Q: How can a small helical binder hold a site made of loops, where exposed backbone and polar side chains surround only a little hydrophobic surface?

A: It has to cover that surface while replacing the hydrogen bonds the loops would make with water. Here the target is a CHAP domain-containing protein from Enterococcus faecalis. All structures and binding changes are computed, and none is confirmed by measurement.

Q: The target sequence is: MADTKSNTEKSEKAIKLLADTLGKSINNGECYGLTAYYVEKMGGPQLMGSGKMNAWAIGSDYDWESHGWKVIKNPKPSDLKAGDVINWQGGGKIAISSYGHTGIIQSVEGNNTFKTFEQNAEKGRVSAEYTRKYEDNVITSLVRKIK

The binder starts as: NEKLARITNAYREDLRHAQGQLPPGASDAEVEAAFERVRQEFLPRVTRDFELTPGEVEELARLMREAEREIIAQR

Folding the sequences together gives this model.
């Protein structure tokens, strides 16, 4: 019989797991590598070695629901929650690469501002914390562990 | 220049993705051709999106070619 954990408990586990990565280069040092590590530790599908490589497409590239995760495509500001994998469309200011960018939401701060754990962004190829602002049509998906 | 460093880092990501799409054993010439296609898409886009000056474009082009050479040398 599978137990369902509250979103608060899942976000607390996610935050502790990711805080332990700060300053370290996770997997290949790219944004995808940090998200892959997080998803693996939280019981999701294998992202690295799957043949998929585009961060912007993470929400659509895998059968998330069969692993107990849900996908929110084109999310609104009110959809963002701590613990969500967040994926950005490429060719923008956050994800300059055409392949997009990905990270994990740490906390929602108000004024359309949220904090993340990311890798291979302004602070280099190590896991680090960032502050981001929600913008329409920039986020392709959120991926949330439900179990 | 922090702006150009961020842009060059993203270019390296695009190069590594393009390299990853090539069959195992691809020649240096095949890798260089793939990188040329990435460069042809990337530079005009970031020039427009970041409103780069001609001097910035010249410097970025140099940094992009350095990134290509570094990745090829690491093969």
């Amino acid at each position: 019989m599978a137990d369902t954990k509250s979103n608060t408990e899942k976000s607390e586990k996610a935050i502790k797991l990711l805080a332990d990565t700060l300053g370290k280069s996770i997997n290949n040092g790219e944004c995808y590598g940090l998200t892959a590590y997080y998803v693996e530790k939280m019981g999701g599908p294998q992202l690295m070695g799957s043949g998929k490589m585009n961060a912007w497409a993470i929400g659509s590239d895998y059968d998330w629901e069969s692993h107990g995760w849900k996908v929110i495509k084109n999310p609104k500001p009110s959809d963002l929650k701590a613990g969500d994998v967040i994926n950005w469309q490429g060719g923008g200011k956050i994800a300059i690469s055409s392949y997009g960018h990905t990270g994990i939401i740490q906390s929602v701060e108000g004024n359309n501002t949220f904090k993340t754990f990311e890798q291979n962004a302004e602070k280099g190829r190590v896991s680090a914390e960032y502050t981001r602002k929600y913008e329409d049509n920039v986020i392709t998906s959120l991926v949330r562990k439900i179990k | 220049n922090e702006k150009l460093a961020r842009i060059t880092n993203a270019y390296r990501e695009d190069l590594r993705h393009a390299q990853g799409q090539l069959p195992p054993g691809a020649s240096d010439a095949e890798v260089e051709a793939a990188f040329e296609r990435v460069r042809q898409e990337f530079l005009p886009r970031v020039t427009r999106d970041f409103e780069l000056t001609p001097g910035e474009v010249e410097e970025l082009a140099r940094l992009m070619r350095e990134a290509e050479r570094e990745i090829i040398a690491q093969r």

Each step is compared with the parent sequence, the best design so far. Does Gln21Asn help or harm binding?

A: Neither, in the prediction. Both amides, on the binder's first helix, only graze target Met53, so shortening the side chain probably costs little.

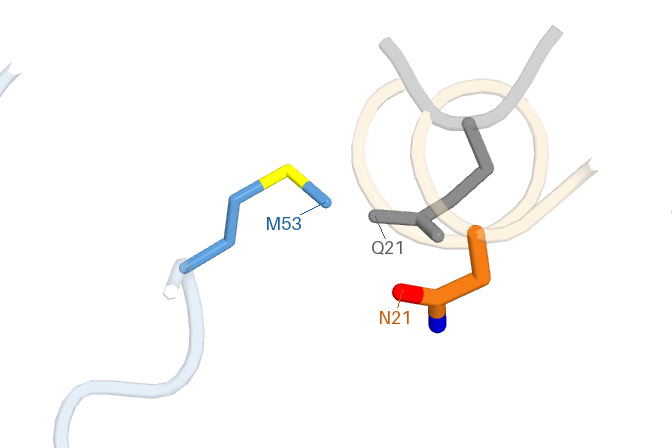
Gln21Asn beside Met53, with the old side chain gray, the new one orange and target residues blue. Each close-up shows one of several predicted models, with close polar atoms joined by dashes; a bond that most other predictions lack is treated as absent in the text.

Q: Does the binder bind better with Asp14Arg?

A: No, it is predicted to be far worse. Asp14, on the first helix, hydrogen-bonds to target Ser97 and Ser98, including the Ser98 backbone, and rests against Tyr99. The variant has no reliable placement. A long, positive donor probably cannot stand in for a short acceptor.

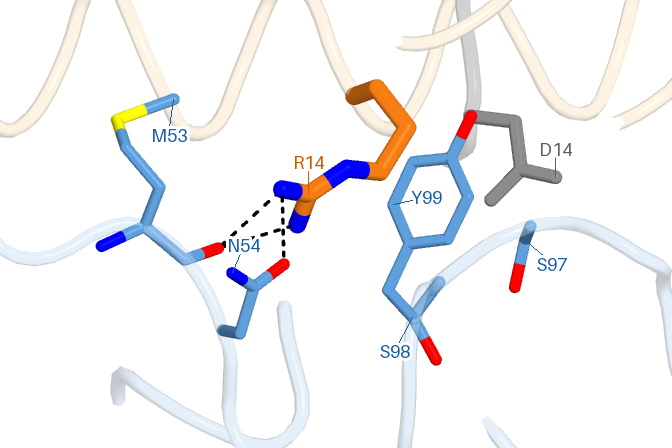
Asp14Arg with target Ser97, Ser98 and Tyr99.

Q: Is the Arg45Ala variant stronger or weaker than the parent sequence?

A: Weaker, as modelled. From the second helix, Arg45 lies against target Gly91 and hydrogen-bonds to the Ile96 backbone. Alanine lacks both the reach and the donor, which may be why the binding arrangement becomes uncertain.

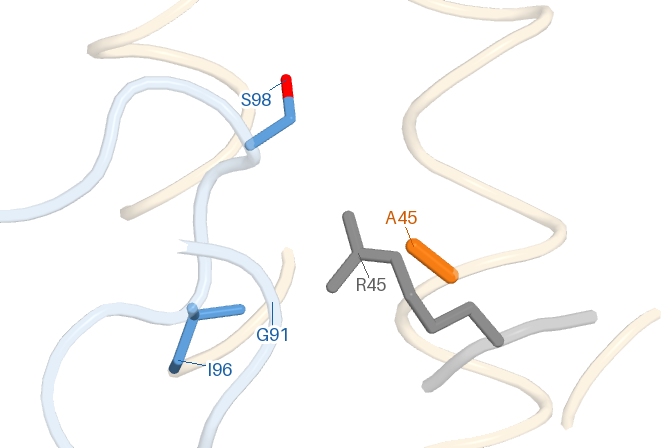
Arg45Ala with target Gly91, Ile96 and Ser98.

Q: Does Ala10Thr help or harm?

A: It harms predicted binding. Ala10, on the first helix, sits against target Ile96 and Ser97. With threonine no dependable complex emerges, suggesting little room for a branched side chain.

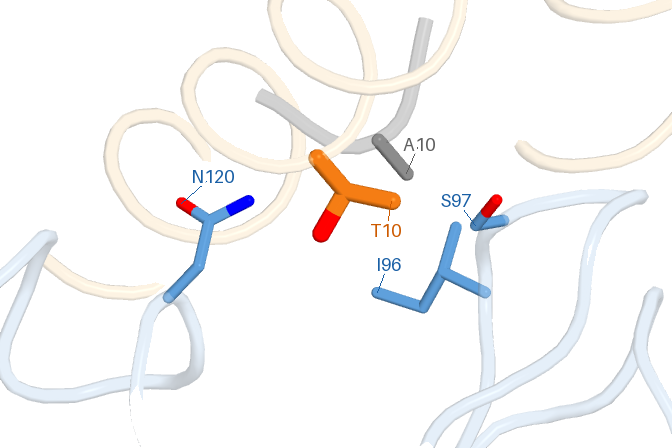
Ala10Thr with target Ile96, Ser97 and Asn120.

Q: Is binding better with Ala10Val?

A: No, it is computed to be worse, again without a clear placement. Valine resembles threonine in shape but lacks the hydroxyl, so bulk seems a likelier problem than polarity.

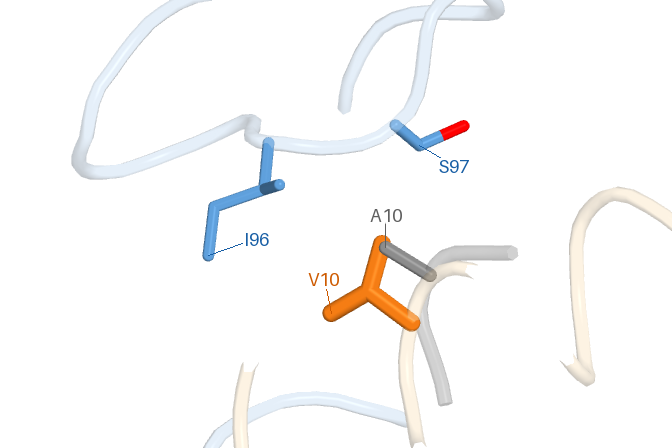
Ala10Val with target Ile96 and Ser97.

Q: Does Phe50Leu make a stronger binder or a weaker one?

A: A weaker one, by prediction. The binder's Phe50 covers part of target Ile96, and the leucine variant cannot be placed reliably. Leucine is hydrophobic too, but may lack the ring's breadth.

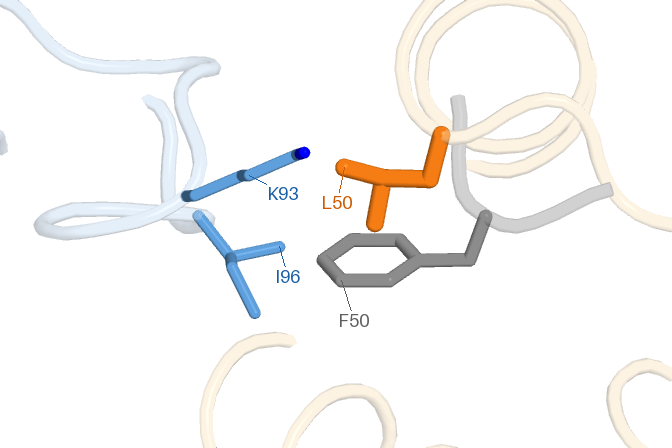
Phe50Leu with target Lys93 and Ile96.

Q: Tell me whether Arg6Tyr helps or harms.

A: Neither, really, in the model. Arg6, on the first helix, touches target Ile96, forms a salt bridge with Glu122 and hydrogen-bonds to the Lys93 backbone. Tyrosine instead bonds to the Ile94 backbone and lies against Ile96, Ala121 and Glu122. Its ring may make up for the lost charge pair. The parent sequence stays.

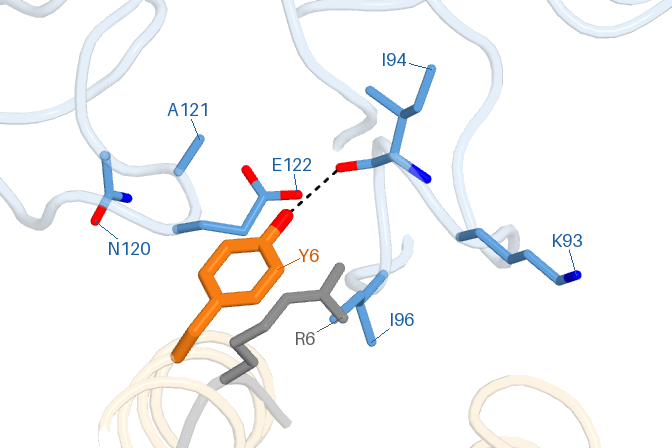
Arg6Tyr with target Lys93, Ile94, Ile96, Ala121 and Glu122.

Q: Does Ala10Leu improve binding?

A: No, the prediction is far worse, with no trustworthy arrangement. Leucine is larger than threonine or valine and fares worse, consistent with a tight space where alanine meets target Ile96 and Ser97.

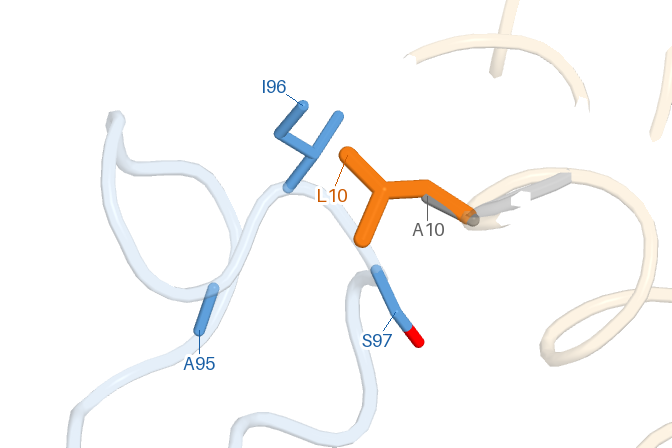
Ala10Leu laid onto the earlier design's pose, with target Ala95, Ile96 and Ser97.

Q: Is Asn9Asp stronger or weaker?

A: Neither; predicted binding is equivalent. Asn9, on the first helix, hydrogen-bonds to target Asn120, whereas aspartate merely brushes Arg125. That bond seems dispensable, although shifts elsewhere, including binder Glu13 bonding to target Ser97, may compensate.

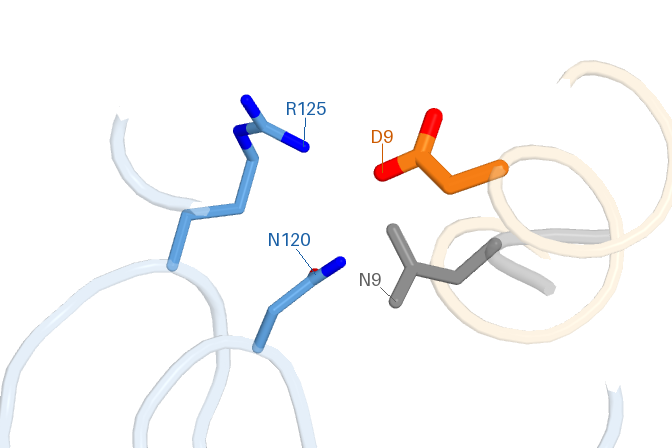
Asn9Asp with target Asn120 and Arg125.

Q: Does Arg6Ile + Phe42Arg help or harm?

A: It greatly harms predicted binding, leaving no credible placement. Isoleucine cannot make Arg6's polar contacts, and arginine puts a charge where Phe42, on the second helix, meets hydrophobic target Ile96. Either replacement, or both, could be responsible.

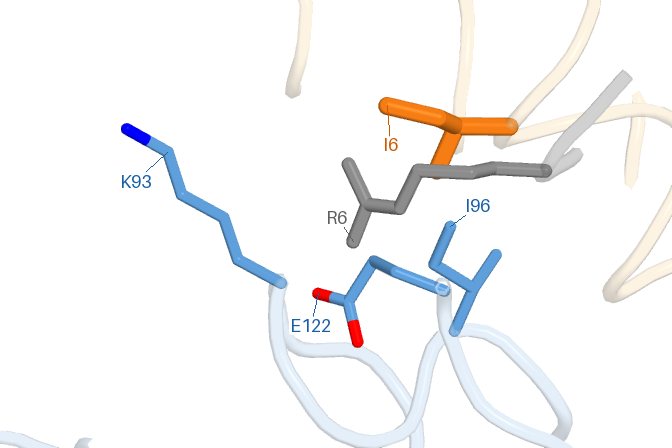
Arg6Ile, from the paired replacement, with target Lys93, Ile96 and Glu122.

Q: Does the binder do better with Asn9Lys?

A: No, about the same, as computed. Lysine keeps the hydrogen bond to target Asn120. Since either charge is tolerated, this position appears undemanding.

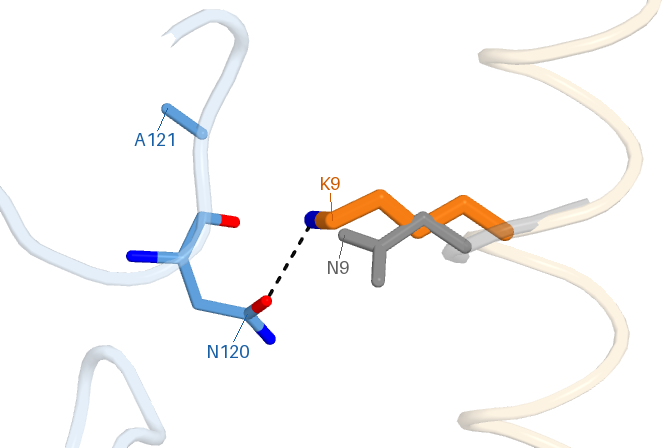
Asn9Lys with target Asn120 and Ala121.

Q: Which describes Arg6His, stronger or weaker?

A: Stronger, in the prediction. Histidine gives up the salt bridge and the bond to target Lys93, but nestles against Ile96, Ala121 and Glu122 and hydrogen-bonds to the Ala121 backbone. Tyrosine touches the same residues without a gain, so the smaller ring may fit better. This becomes the parent sequence.

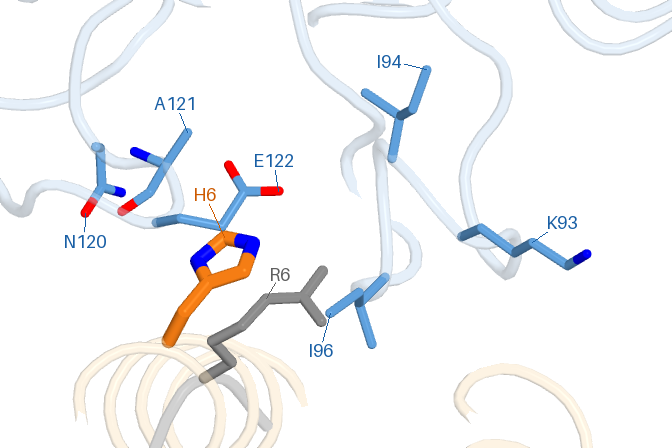
Arg6His with target Lys93, Ile96, Ala121 and Glu122.

Q: Does His6Gly + Asp14Gly help or harm?

A: It harms modelled binding severely, and the arrangement becomes uncertain. The pair removes the histidine ring and the carboxylate that bonds to target Ser98, and glycine tends to loosen helices. These effects cannot be separated.

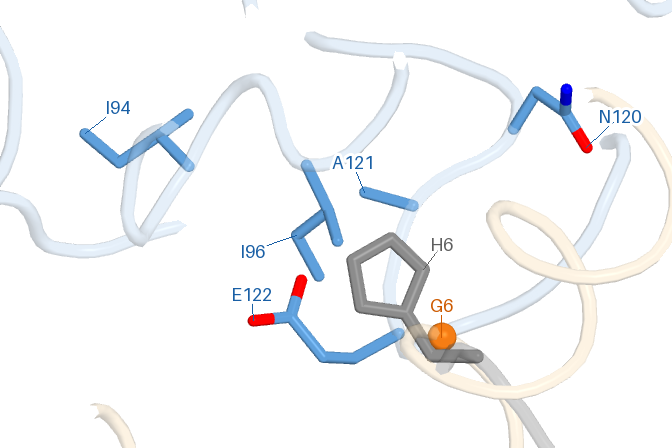
His6Gly, from the paired replacement, with target Ile96, Ala121 and Glu122.

Q: Is binding better with Glu13Lys?

A: No, it is predicted to be worse. Glu13, on the first helix, sits near the like charge of target Glu30, but hydrogen-bonds to Ser97 and Asn120 and touches Tyr99. Lysine contacts Ser97 and bonds to the Asn120 backbone, leaving Tyr99 and forming no salt bridge with Glu30. Removing the repulsion apparently does not repay those losses here.

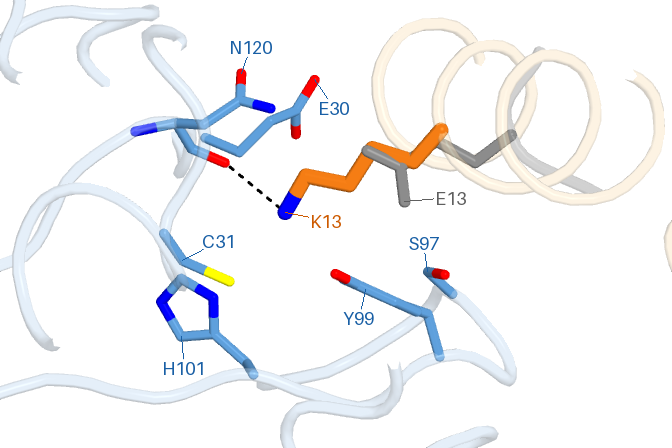
Glu13Lys with target Glu30, Ser97, Tyr99 and Asn120.

Q: Is Tyr11Phe + Phe42Tyr a stronger binder or a weaker one?

A: A stronger one, as modelled, and it becomes the parent sequence. Position 11, on the first helix, has no lasting target contact either way, while Tyr42 meets target Ile96 as phenylalanine does. The contacts do not explain the gain, and neither replacement can be credited alone.

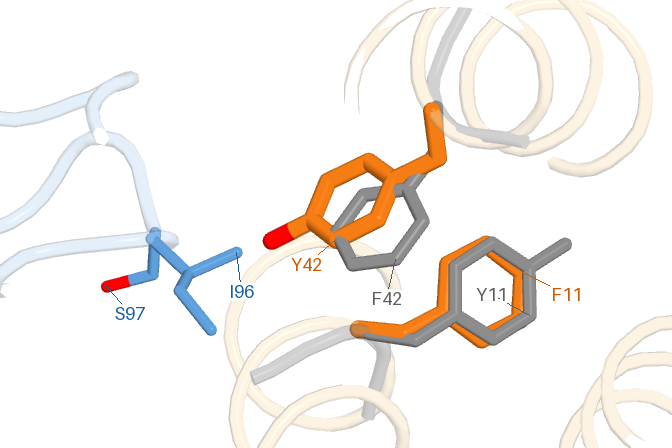
Tyr11Phe + Phe42Tyr with target Ile96 and Ser97.

Q: On this parent sequence, does Glu13Lys help or harm?

A: It helps predicted binding and is carried forward. Glutamate's bonds to target Ser97 and Asn120 go, but lysine now forms a salt bridge with Glu30 and stays against Tyr99. Turning repulsion into attraction plausibly explains the gain. The changes at binder positions 11 and 42 may subtly alter the fit, letting the same replacement behave differently.

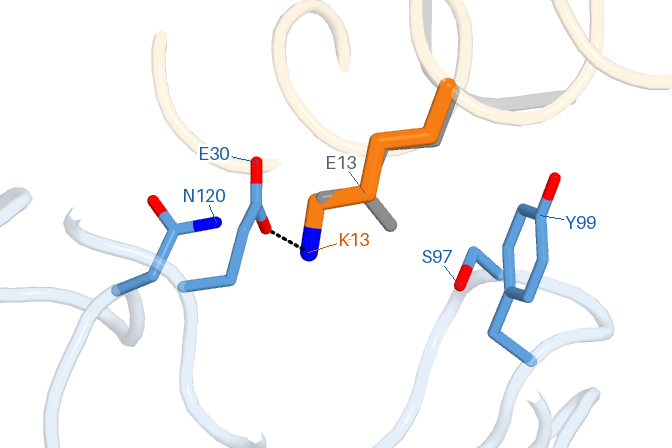
Glu13Lys with target Glu30, Ser97, Tyr99 and Asn120.

Q: Does the binder bind better with His6Ser + Asn9Thr?

A: No, far worse, by prediction. Serine scarcely reaches target Ile96 and Glu122, threonine loses the Asn120 bond, and binder Lys13 leaves Tyr99. New hydrogen bonds elsewhere do not make up for it. Position 9's earlier tolerance points toward the lost ring, but neither replacement is isolated.

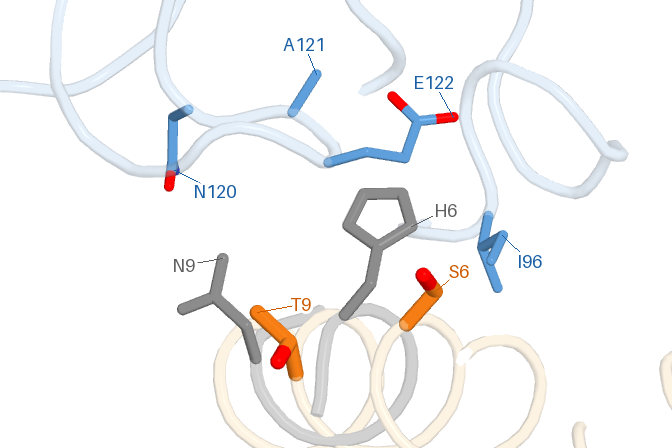
His6Ser + Asn9Thr with target Ile96, Asn120, Ala121 and Glu122.

Q: Which design is best overall?

A: The one carrying Arg6His + Tyr11Phe + Glu13Lys + Phe42Tyr, predicted to bind far better than the start, with a confidently modelled interface.

Its sequence is: NEKLAHITNAFRKDLRHAQGQLPPGASDAEVEAAFERVRQEYLPRVTRDFELTPGEVEELARLMREAEREIIAQR

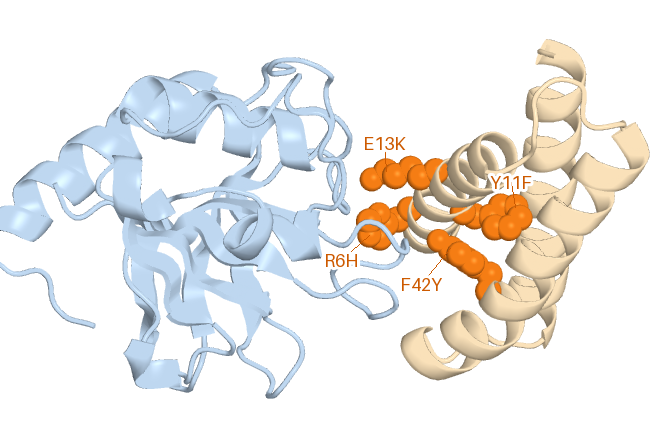
The final complex, with the target pale blue, the binder pale orange and side chains that differ from the start as orange spheres.

Q: What does this target want from a binder?

A: The predictions favor surrounding target Ile96 with a small alanine at binder position 10 and rings at 6, 42 and 50, with histidine the best tried at 6. They favor a short acceptor, Asp14, for target Ser98 and a long donor, Arg45, for the Ile96 backbone. Lys13 is favored where it can reach target Glu30, seen here only alongside Phe11 and Tyr42. Binder positions 9 and 21 tolerate the single replacements tried.

The predictions argue against added bulk at 10, arginine at 14 and smaller side chains at 45 or 50. More tentatively, since the evidence comes from paired replacements, they discourage shrinking His6 or putting a charge at 42.